The target is the addiction module antidote protein of the HigA family from Alphaproteobacteria, possibly a single domain of it.

Target sequence: MARIVSRCPTHPGALLREDVIPATERSKAEIARLLGISRQHLYDILAERKPVSPEVGVRLGKLFGNGPGLWIRMQAAYDEW

Starting nanobody, numbered sequentially along the chain: QVQLQESGGGLVQAGGSLRLTCALSERISNPLRMGWFRQPPGKEREFVASLLEGIGGTHYTDSVKGRFTISRDNAENTLYLQMNSLKTEDTAVYYCAALVILEDPYYSVVYYWGQGTQVTVSS

Folding the sequences together gives this model.
Amino acid sequence: MARIVSRCPTHPGALLREDVIPATERSKAEIARLLGISRQHLYDILAERKPVSPEVGVRLGKLFGNGPGLWIRMQAAYDEW
Amino acid sequence: QVQLQESGGGLVQAGGSLRLTCALSERISNPLRMGWFRQPPGKEREFVASLLEGIGGTHYTDSVKGRFTISRDNAENTLYLQMNSLKTEDTAVYYCAALVILEDPYYSVVYYWGQGTQVTVSS
């Protein structure tokens, strides 16, 4: 069990990069298209350079079936840090 | 204390079937990803199957495709692995796993694991 030693909340891009998108076995190009954003925009989110906006959070929630709240709250917590 | 508990393992002859069950603690209400792994005797734990909601769908390691089916019953908070056409090389301890995002201030990413259930396939 890994100990979480962090003052910085998880960026939703990290979750997408490490755990969600790889599990789909779909290309990042396809994921970007389904989210309605450019591939570069997606890459920026995955690199934690750009935030998940509320609009993208809603689309993520629909796409992955977990609702918009998690994505939006994760980004808000990260931004507040 | 127990977050995930596997059951349904046992001894079965080659060609037979088993259905593994993984009961999730009521405290794990919305796992993002769930899956099954196995550890054959003397080998490292290896991926078997996973389930991600929405467009993620189900994914299987090649050696079990067409024989195993992962599914979930949200009402019972239960994950299943239906194993058909079993082979001796499927002998292993089978573990279920769940990825959870905690609603703590850091939104920690946590993987929970069960204790495992033994599946033995004899020829």
């Amino acid at each position: 069990m890994a100990r979480i030693v962090s003052r910085c909340p998880t960026h939703p891009g990290a979750l997408l990069r490490e755990d969600v998108i790889p599990a789909t076995e779909r290309s990042k190009a396809e994921i970007a298209r389904l989210l309605g954003i450019s591939r570069q925009h997606l890459y920026d989110i995955l690199a934690e350079r750009k935030p998940v906006s509320p609009e993208v959070g809603v689309r993520l929630g629909k796409l992955f079936g977990n609702g918009p709240g998690l994505w939006i709250r994760m980004q808000a917590a990260y931004d507040e840090w | 204390q127990v977050q995930l508990q596997e059951s349904g393992g046992g001894l079965v002859q080659a060609g037979g079937s088993l259905r593994l069950t993984c009961a999730l603690s009521e405290r794990i209400s919305n796992p993002l990803r769930m899956g099954w792994f196995r550890q054959p005797p003397g080998k490292e734990r290896e991926f078997v199957a996973s389930l991600l909601e929405g467009i993620g769908g189900t994914h299987y390691t090649d050696s079990v495709k067409g024989r195993f089916t992962i599914s979930r019953d949200n009402a019972e908070n239960t994950l299943y692995l239906q194993m058909n056409s079993l082979k001796t090389e499927d002998t292993a301890v089978y573990y279920c796993a769940a990825l959870v995002i905690l609603e703590d201030p850091y939104y920690s990413v946590v993987y929970y694991w069960g204790q495992g259930t033994q599946v033995t396939v004899s020829s």

All structures and effects on binding described here are computed predictions, not laboratory measurements.

The first trial applies G54E/I101L to the starting design, which serves as the template until a better design replaces it. G54 in CDR2 grazes target L63, F64 and G65, while I101 in CDR3 rests against target L15 and L70. Predicted binding is greatly reduced. The nanobody can no longer be placed reliably, so there are no new contacts to interpret. A glutamate may not fit where glycine lies so near the target, but this trial cannot separate the edits.

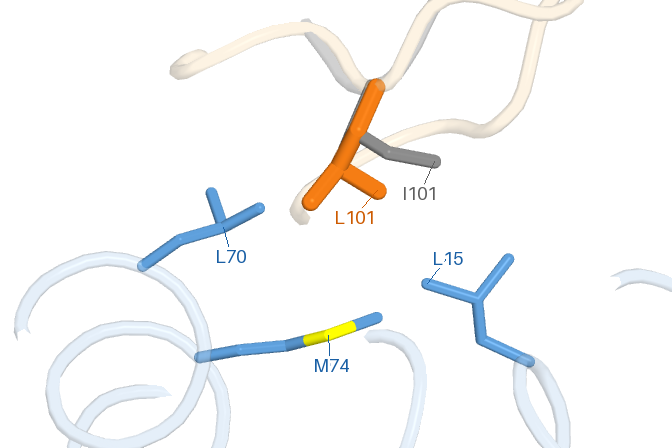
I101L beside target L15, L70 and M74, with the old side chain in gray, the new one in orange and target residues in blue. Dashes in these pictures mark polar contacts in a single prediction; the text follows the consensus of the predictions, so the two can differ.

Trial 2 is L99I, at a CDR3 leucine that leans on target D19. It comes out behind in the prediction. Isoleucine only brushes D19, although binder L52 picks up target A23. Branching closer to the backbone probably leaves the side chain less able to reach the target helix.

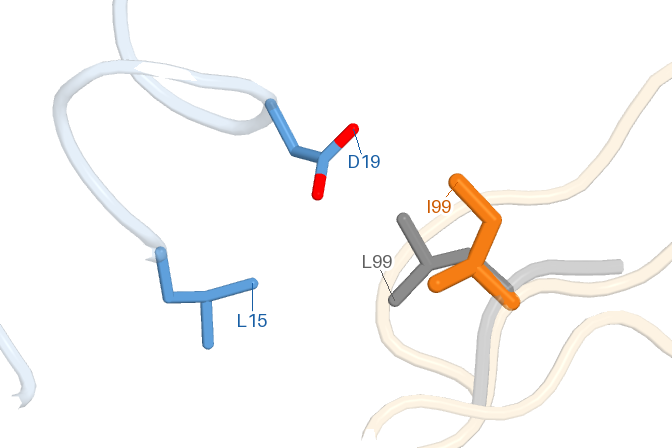
L99I with target L15 and D19.

In trial 3, R33L replaces a CDR1 arginine that lies against target A23. The edit is predicted to boost binding and enters the template. Leucine keeps the A23 contact, while binder H59 loses its hydrogen bond to the A23 backbone and its contact with target T24. The arginine had no salt bridge to give up, and a compact nonpolar side chain probably suits an alanine's methyl group better than a long charged one.

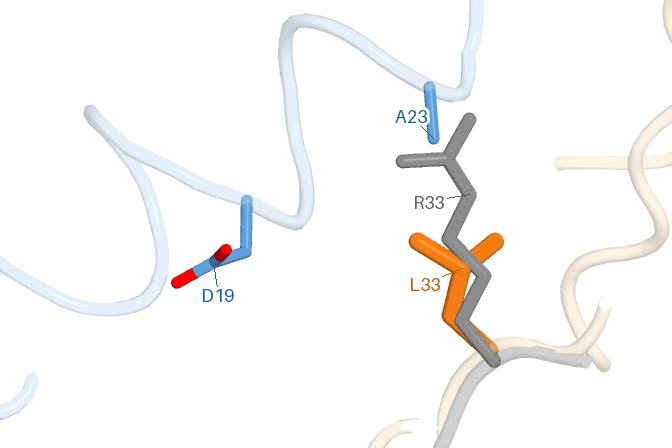
R33L with target D19 and A23.

Trial 4, Y111D, changes a CDR3 tyrosine that hydrogen-bonds to target D19. Predicted binding is reduced. The aspartate makes no lasting contact with the target, and binder L32 loses target N66, though other CDR3 residues gain contacts. Aspartate is likely too short to reach this helix, and its charge is a poor match for D19.

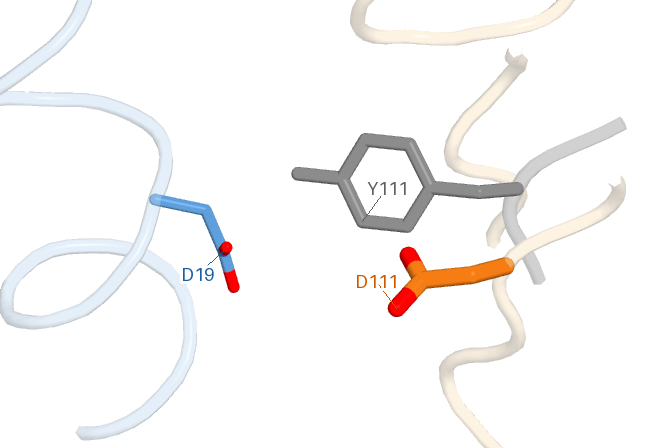
Y111D with target D19.

L32I/V109T follows in trial 5. L32 in CDR1 touches target L15, V20 and N66, and V109 in CDR3 touches target L15. Predicted binding is essentially unchanged, so the template stays. I32 now lies against target F64, N66 and W71, and T109 keeps L15 while adding a hydrogen bond to target D19. Binder L99 loses D19 as it gains target V20, one of several exchanges that may simply cancel out.

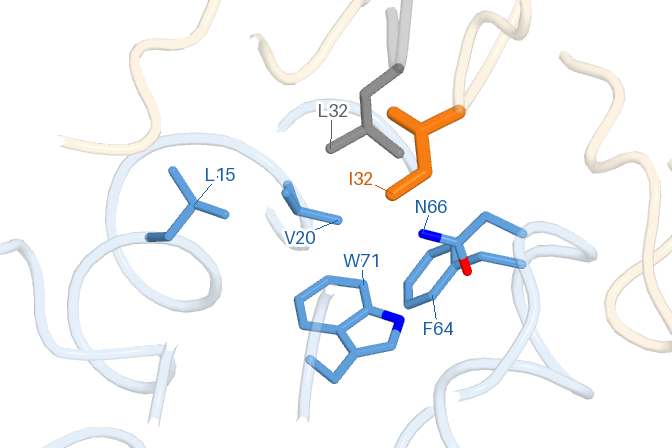
L32I with target L15, V20, F64, N66 and W71.

Trial 6 makes I101Q, where the isoleucine sits among target L15, L70 and M74. This is predicted to be highly deleterious. Glutamine still touches L70 and hydrogen-bonds to its backbone, but it loses the other two residues. The nanobody shifts, and the salt bridge from binder E103 to target R73 breaks. One hydrogen bond apparently cannot repay the cost of putting a polar amide into a hydrophobic patch.

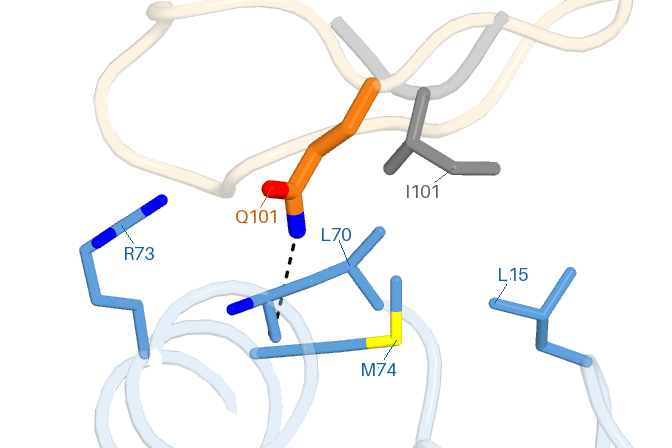
I101Q with target L15, L70, R73 and M74.

Trial 7 is Y107F. This CDR3 tyrosine lies against target L70, R73, M74 and A77, and its backbone hydrogen-bonds to target T10. The edit is predicted to be neutral and is not kept. Phenylalanine reproduces all these contacts, suggesting that in this template the ring and backbone matter more than the hydroxyl.

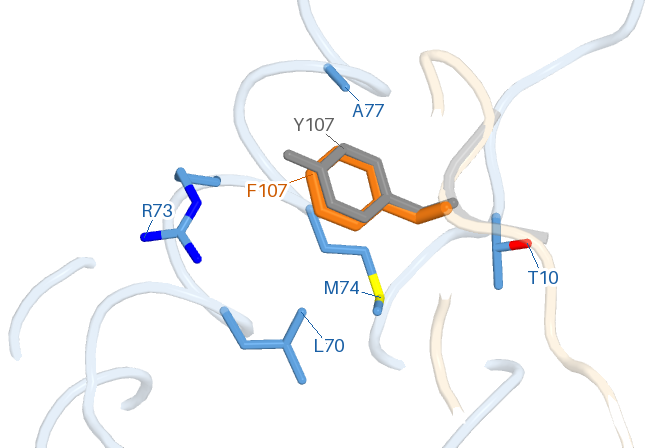
Y107F with target T10, L70, R73, M74 and A77.

Trial 8 combines P31I/Y107F. P31 in CDR1 has no persistent contact with the target, and Y107 has the contacts just described. The pair is predicted to diminish binding. I31 does not engage the target either, F107 loses T10 and A77, and binder L99 and Y111 both let go of target D19. Since Y107F alone is predicted to be neutral in this template, suspicion falls on P31I or on the combination. The rigid proline may help hold CDR1 in shape.

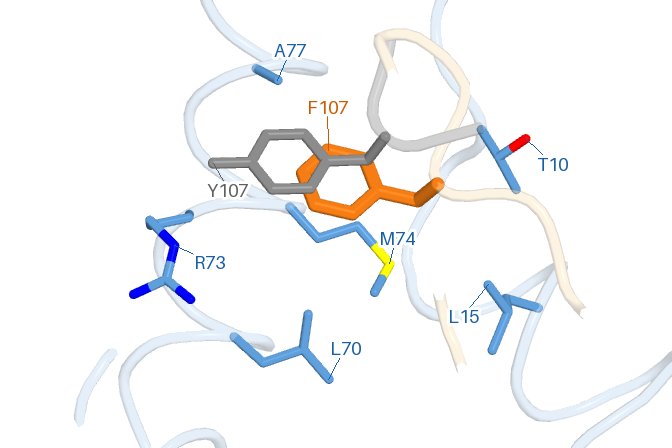
Y107F, one edit of the pair, with target T10, L15, L70, R73, M74 and A77.

In trial 9, S108Y replaces a CDR3 serine that hydrogen-bonds to target R7. The design comes out far behind in the prediction. The tyrosine spreads over target S6, R7 and C8 and bonds to the R7 backbone, but binder Y106 loses R7 and binder L32 loses target V20. The large ring seems to displace its neighbor, so its extra contacts may come at the expense of the loop's overall fit.

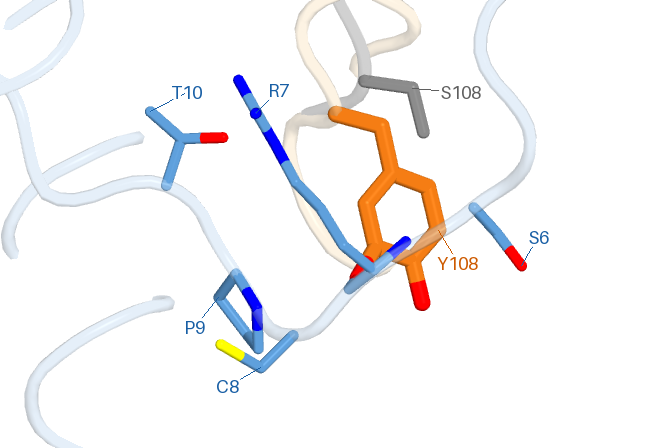
S108Y with target S6, R7, C8, P9 and T10.

Trial 10, G56D, alters a CDR2 glycine that skims target A23, T24, L63 and F64. It is predicted to be damaging. The aspartate finds no stable partner, and the backbone hydrogen bond between binder I55 and target L63 disappears. Glycine probably lets the loop turn close to this largely nonpolar surface in a way that a charged side chain does not.

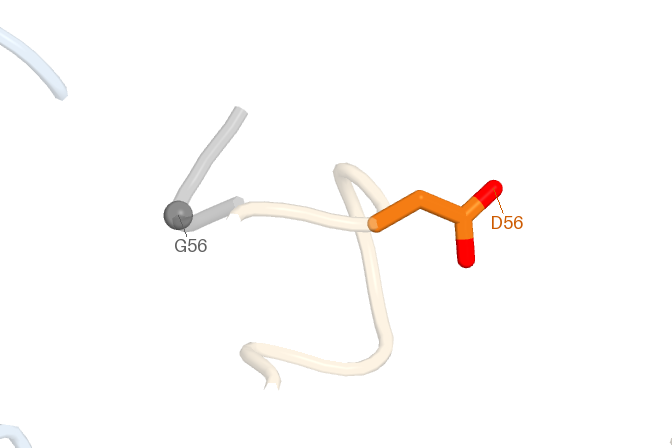
G56D, with the old binder overlaid on the new pose and no target residue near enough to draw.

Trial 11 is E53P, at a CDR2 glutamate in light contact with target L63, F64 and G65. The edit is predicted to be tolerated, with no clear gain, and the template is unchanged. Proline stays just within reach of F64 and G65, and binder L52 takes over the L63 contact from binder I55. The glutamate side chain appears to contribute little here.

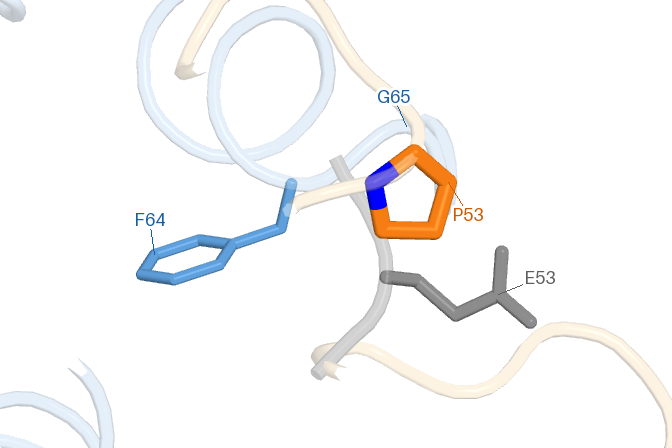
E53P with target F64 and G65.

Trial 12 brings G57E/Y111W. G57 in CDR2 makes no regular contact with the target, and Y111 hydrogen-bonds to target D19. Predicted binding is improved, and both edits join the template. E57 forms a salt bridge and a backbone hydrogen bond with target R26 and touches target L34, though it also sits near the like charge of target E30. Binder S50 and L52 now engage R26 too, while binder I55 loses its backbone bond to target L63. W111 gives up the D19 bond and rests on target A23. The network around R26 and the larger ring are both plausible sources of the gain, and neither edit is tested alone.

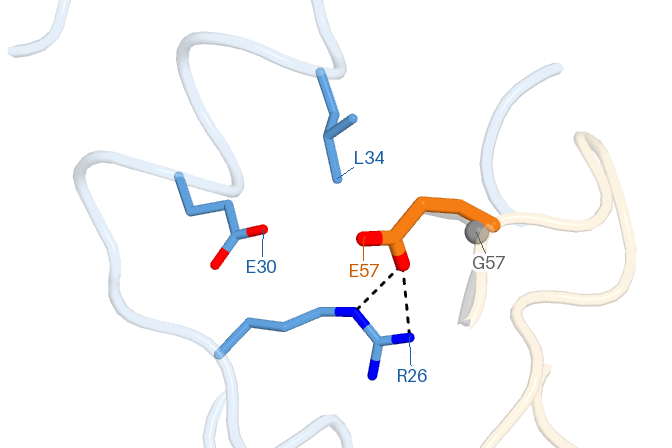
G57E with target R26, E30 and L34, the old binder overlaid on the new pose.

In trial 13, H59D replaces a CDR2 histidine that lies along target E25 and R26 and hydrogen-bonds to the E25 backbone. Predicted binding is sharply reduced. Aspartate makes only glancing contact with target T24, E25 and R26, and binder S50 loses its hydrogen bond to R26. Despite the nearby arginine, an acid seems unsuitable here, probably because it cannot donate the histidine's hydrogen bond and brings negative charge close to E25.

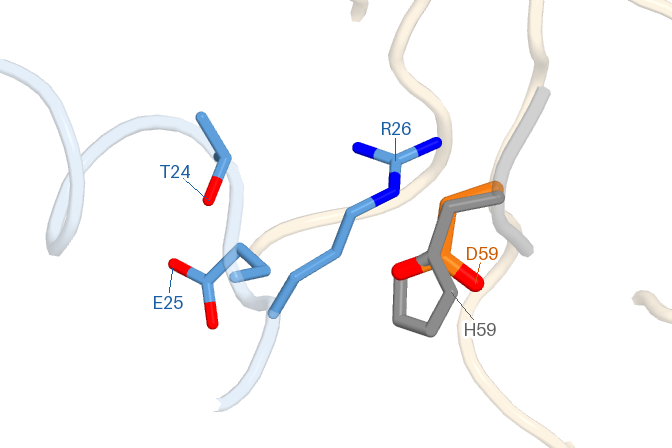
H59D with target T24, E25 and R26.

Trial 14 makes P105E, at a CDR3 proline with no consistent target contact. It is predicted to be beneficial and is carried forward. The glutamate only grazes target I4, so the contacts do not explain the gain.

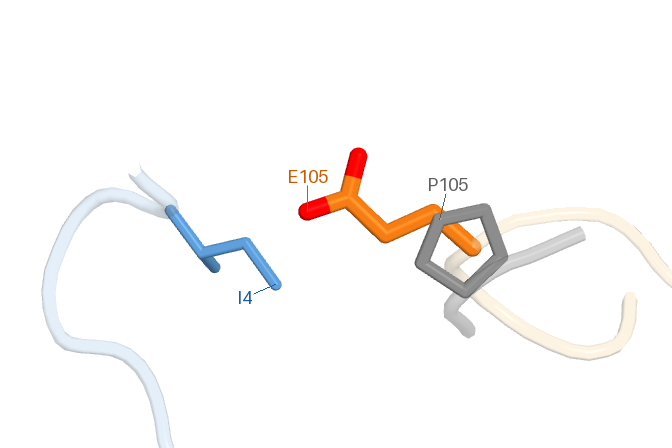
P105E with target I4.

Trial 15 returns to Y107F, in a template where the tyrosine touches only target M74. The design comes out behind in the prediction. Phenylalanine keeps M74 and adds target L70, which offers no explanation for the loss. Set beside trial 7, this suggests that the cost of removing the hydroxyl depends on the rest of the binder.

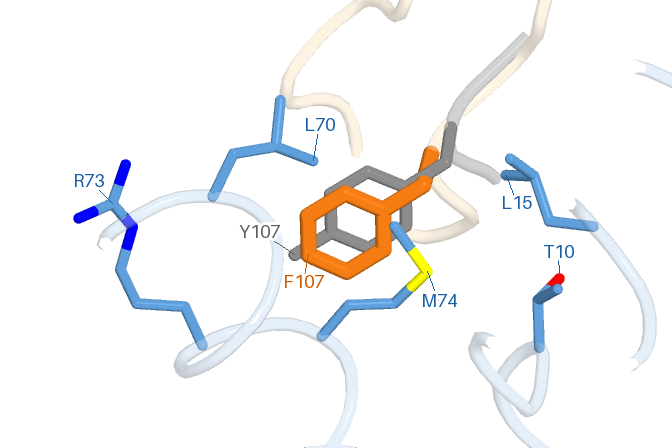
Y107F with target T10, L15, L70, R73 and M74.

Trial 16 is L52W, at a CDR2 leucine nestled against target R26, L63 and F64. The edit is predicted to diminish binding severely. Tryptophan reaches target T24, I31 and L34 and keeps R26 and L63, but loses F64. The hydrogen bonds from binder S50 and E57 to R26 vanish, as does the backbone bond from binder G54 to L63. The bulky ring probably pries CDR2 away from these partners.

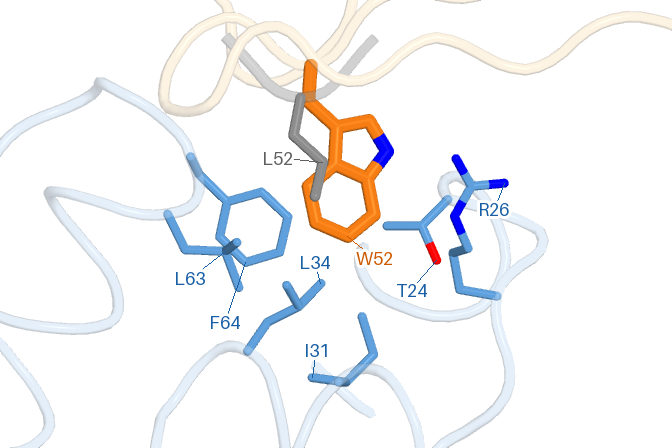
L52W with target T24, R26, I31, L34, L63 and F64.

In trial 17, L33F enlarges the CDR1 leucine that touches target A23 and T24. This is predicted to be very damaging. Phenylalanine retains only A23, and binder S50 and E57 again lose their hydrogen bonds to target R26, even as binder Y106 and Y107 gain backbone bonds to target T10. With leucine ahead of both arginine and phenylalanine in the predictions, this site seems to suit a nonpolar side chain of moderate size.

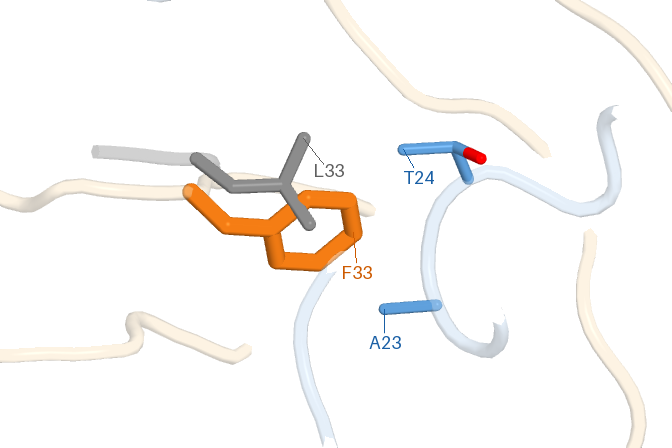
L33F with target A23 and T24, the old binder overlaid on the new pose.

Trial 18, L99F, changes a CDR3 leucine that in this template touches target A23. It is predicted to be advantageous and becomes part of the template. The ring spans target D19, V20 and A23, and binder I101 gains V20, while binder V109 loses target L15. Together with L99I, this suggests that the position benefits from reaching across more of the helix face.

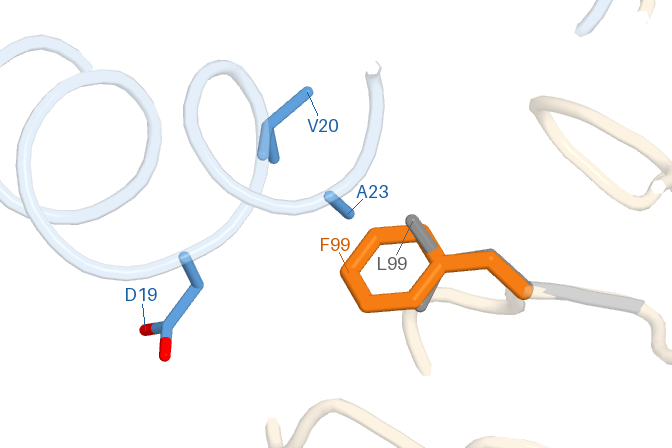
L99F with target D19, V20 and A23.

Trial 19 makes I101L alone, with the isoleucine now surrounded by target L15, V20, L70 and W71. Predicted binding is about unchanged, and isoleucine stays. Leucine keeps all these contacts except V20, so the patch appears to accept either aliphatic shape. This points toward G54E as the trouble in trial 1, although the template has changed since then.

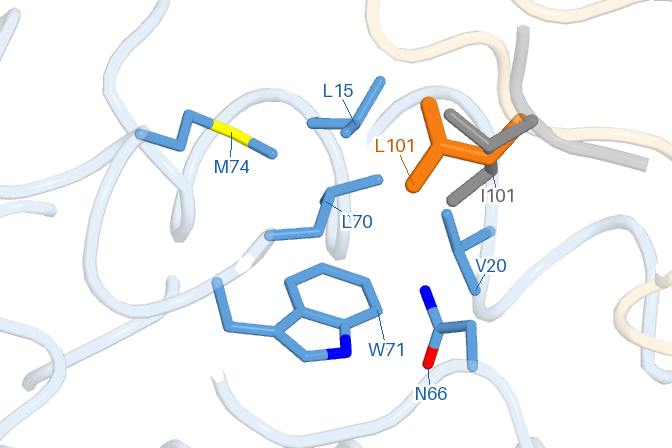
I101L with target L15, V20, N66, L70, W71 and M74.

The best design overall is the template from trial 18, carrying R33L/G57E/L99F/P105E/Y111W. Its predicted binding is greatly improved over the start, and its interface is modelled with confidence.

Final sequence: QVQLQESGGGLVQAGGSLRLTCALSERISNPLLMGWFRQPPGKEREFVASLLEGIGETHYTDSVKGRFTISRDNAENTLYLQMNSLKTEDTAVYYCAAFVILEDEYYSVVWYWGQGTQVTVSS

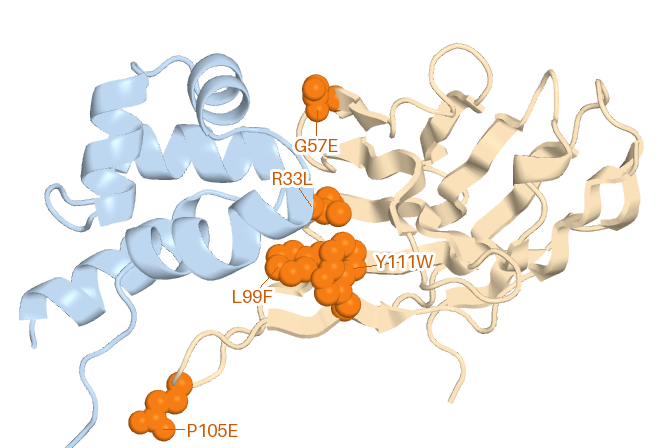
The final complex, with the target in pale blue, the binder in pale orange and side chains that differ from the start as orange spheres.

Against this target, the predictions favor nonpolar side chains sized to their sites. Binder position 101 needs an aliphatic residue, isoleucine or leucine, for the patch formed by target L15, V20, L70 and W71. The helix face at target D19, V20 and A23 suits phenylalanine at binder 99, with leucine at 33 and tryptophan at 111 alongside. Binder L32 and L52 cover target F64, and binder Y107, best left as tyrosine, covers target L70 and M74.

Polar contacts frame this core. Target R26 is held by binder S50 and E57, the backbone of target E25 by binder H59, and target R73 by binder E103. Binder G54 and Y106 use their backbones to bond to target L63 and T10. Glutamate at binder 105 is also favored, for reasons that remain unclear.

The predictions argue against large rings at binder 33, 52 and 108, isoleucine at 99, glutamine at 101, and aspartate at 56, 59 and 111. Binder G54 and P31 are safest retained, though each is changed only within a pair. Added bulk is favored where it extends contact with the target without disturbing the neighboring hydrogen bonds, particularly those around target R26.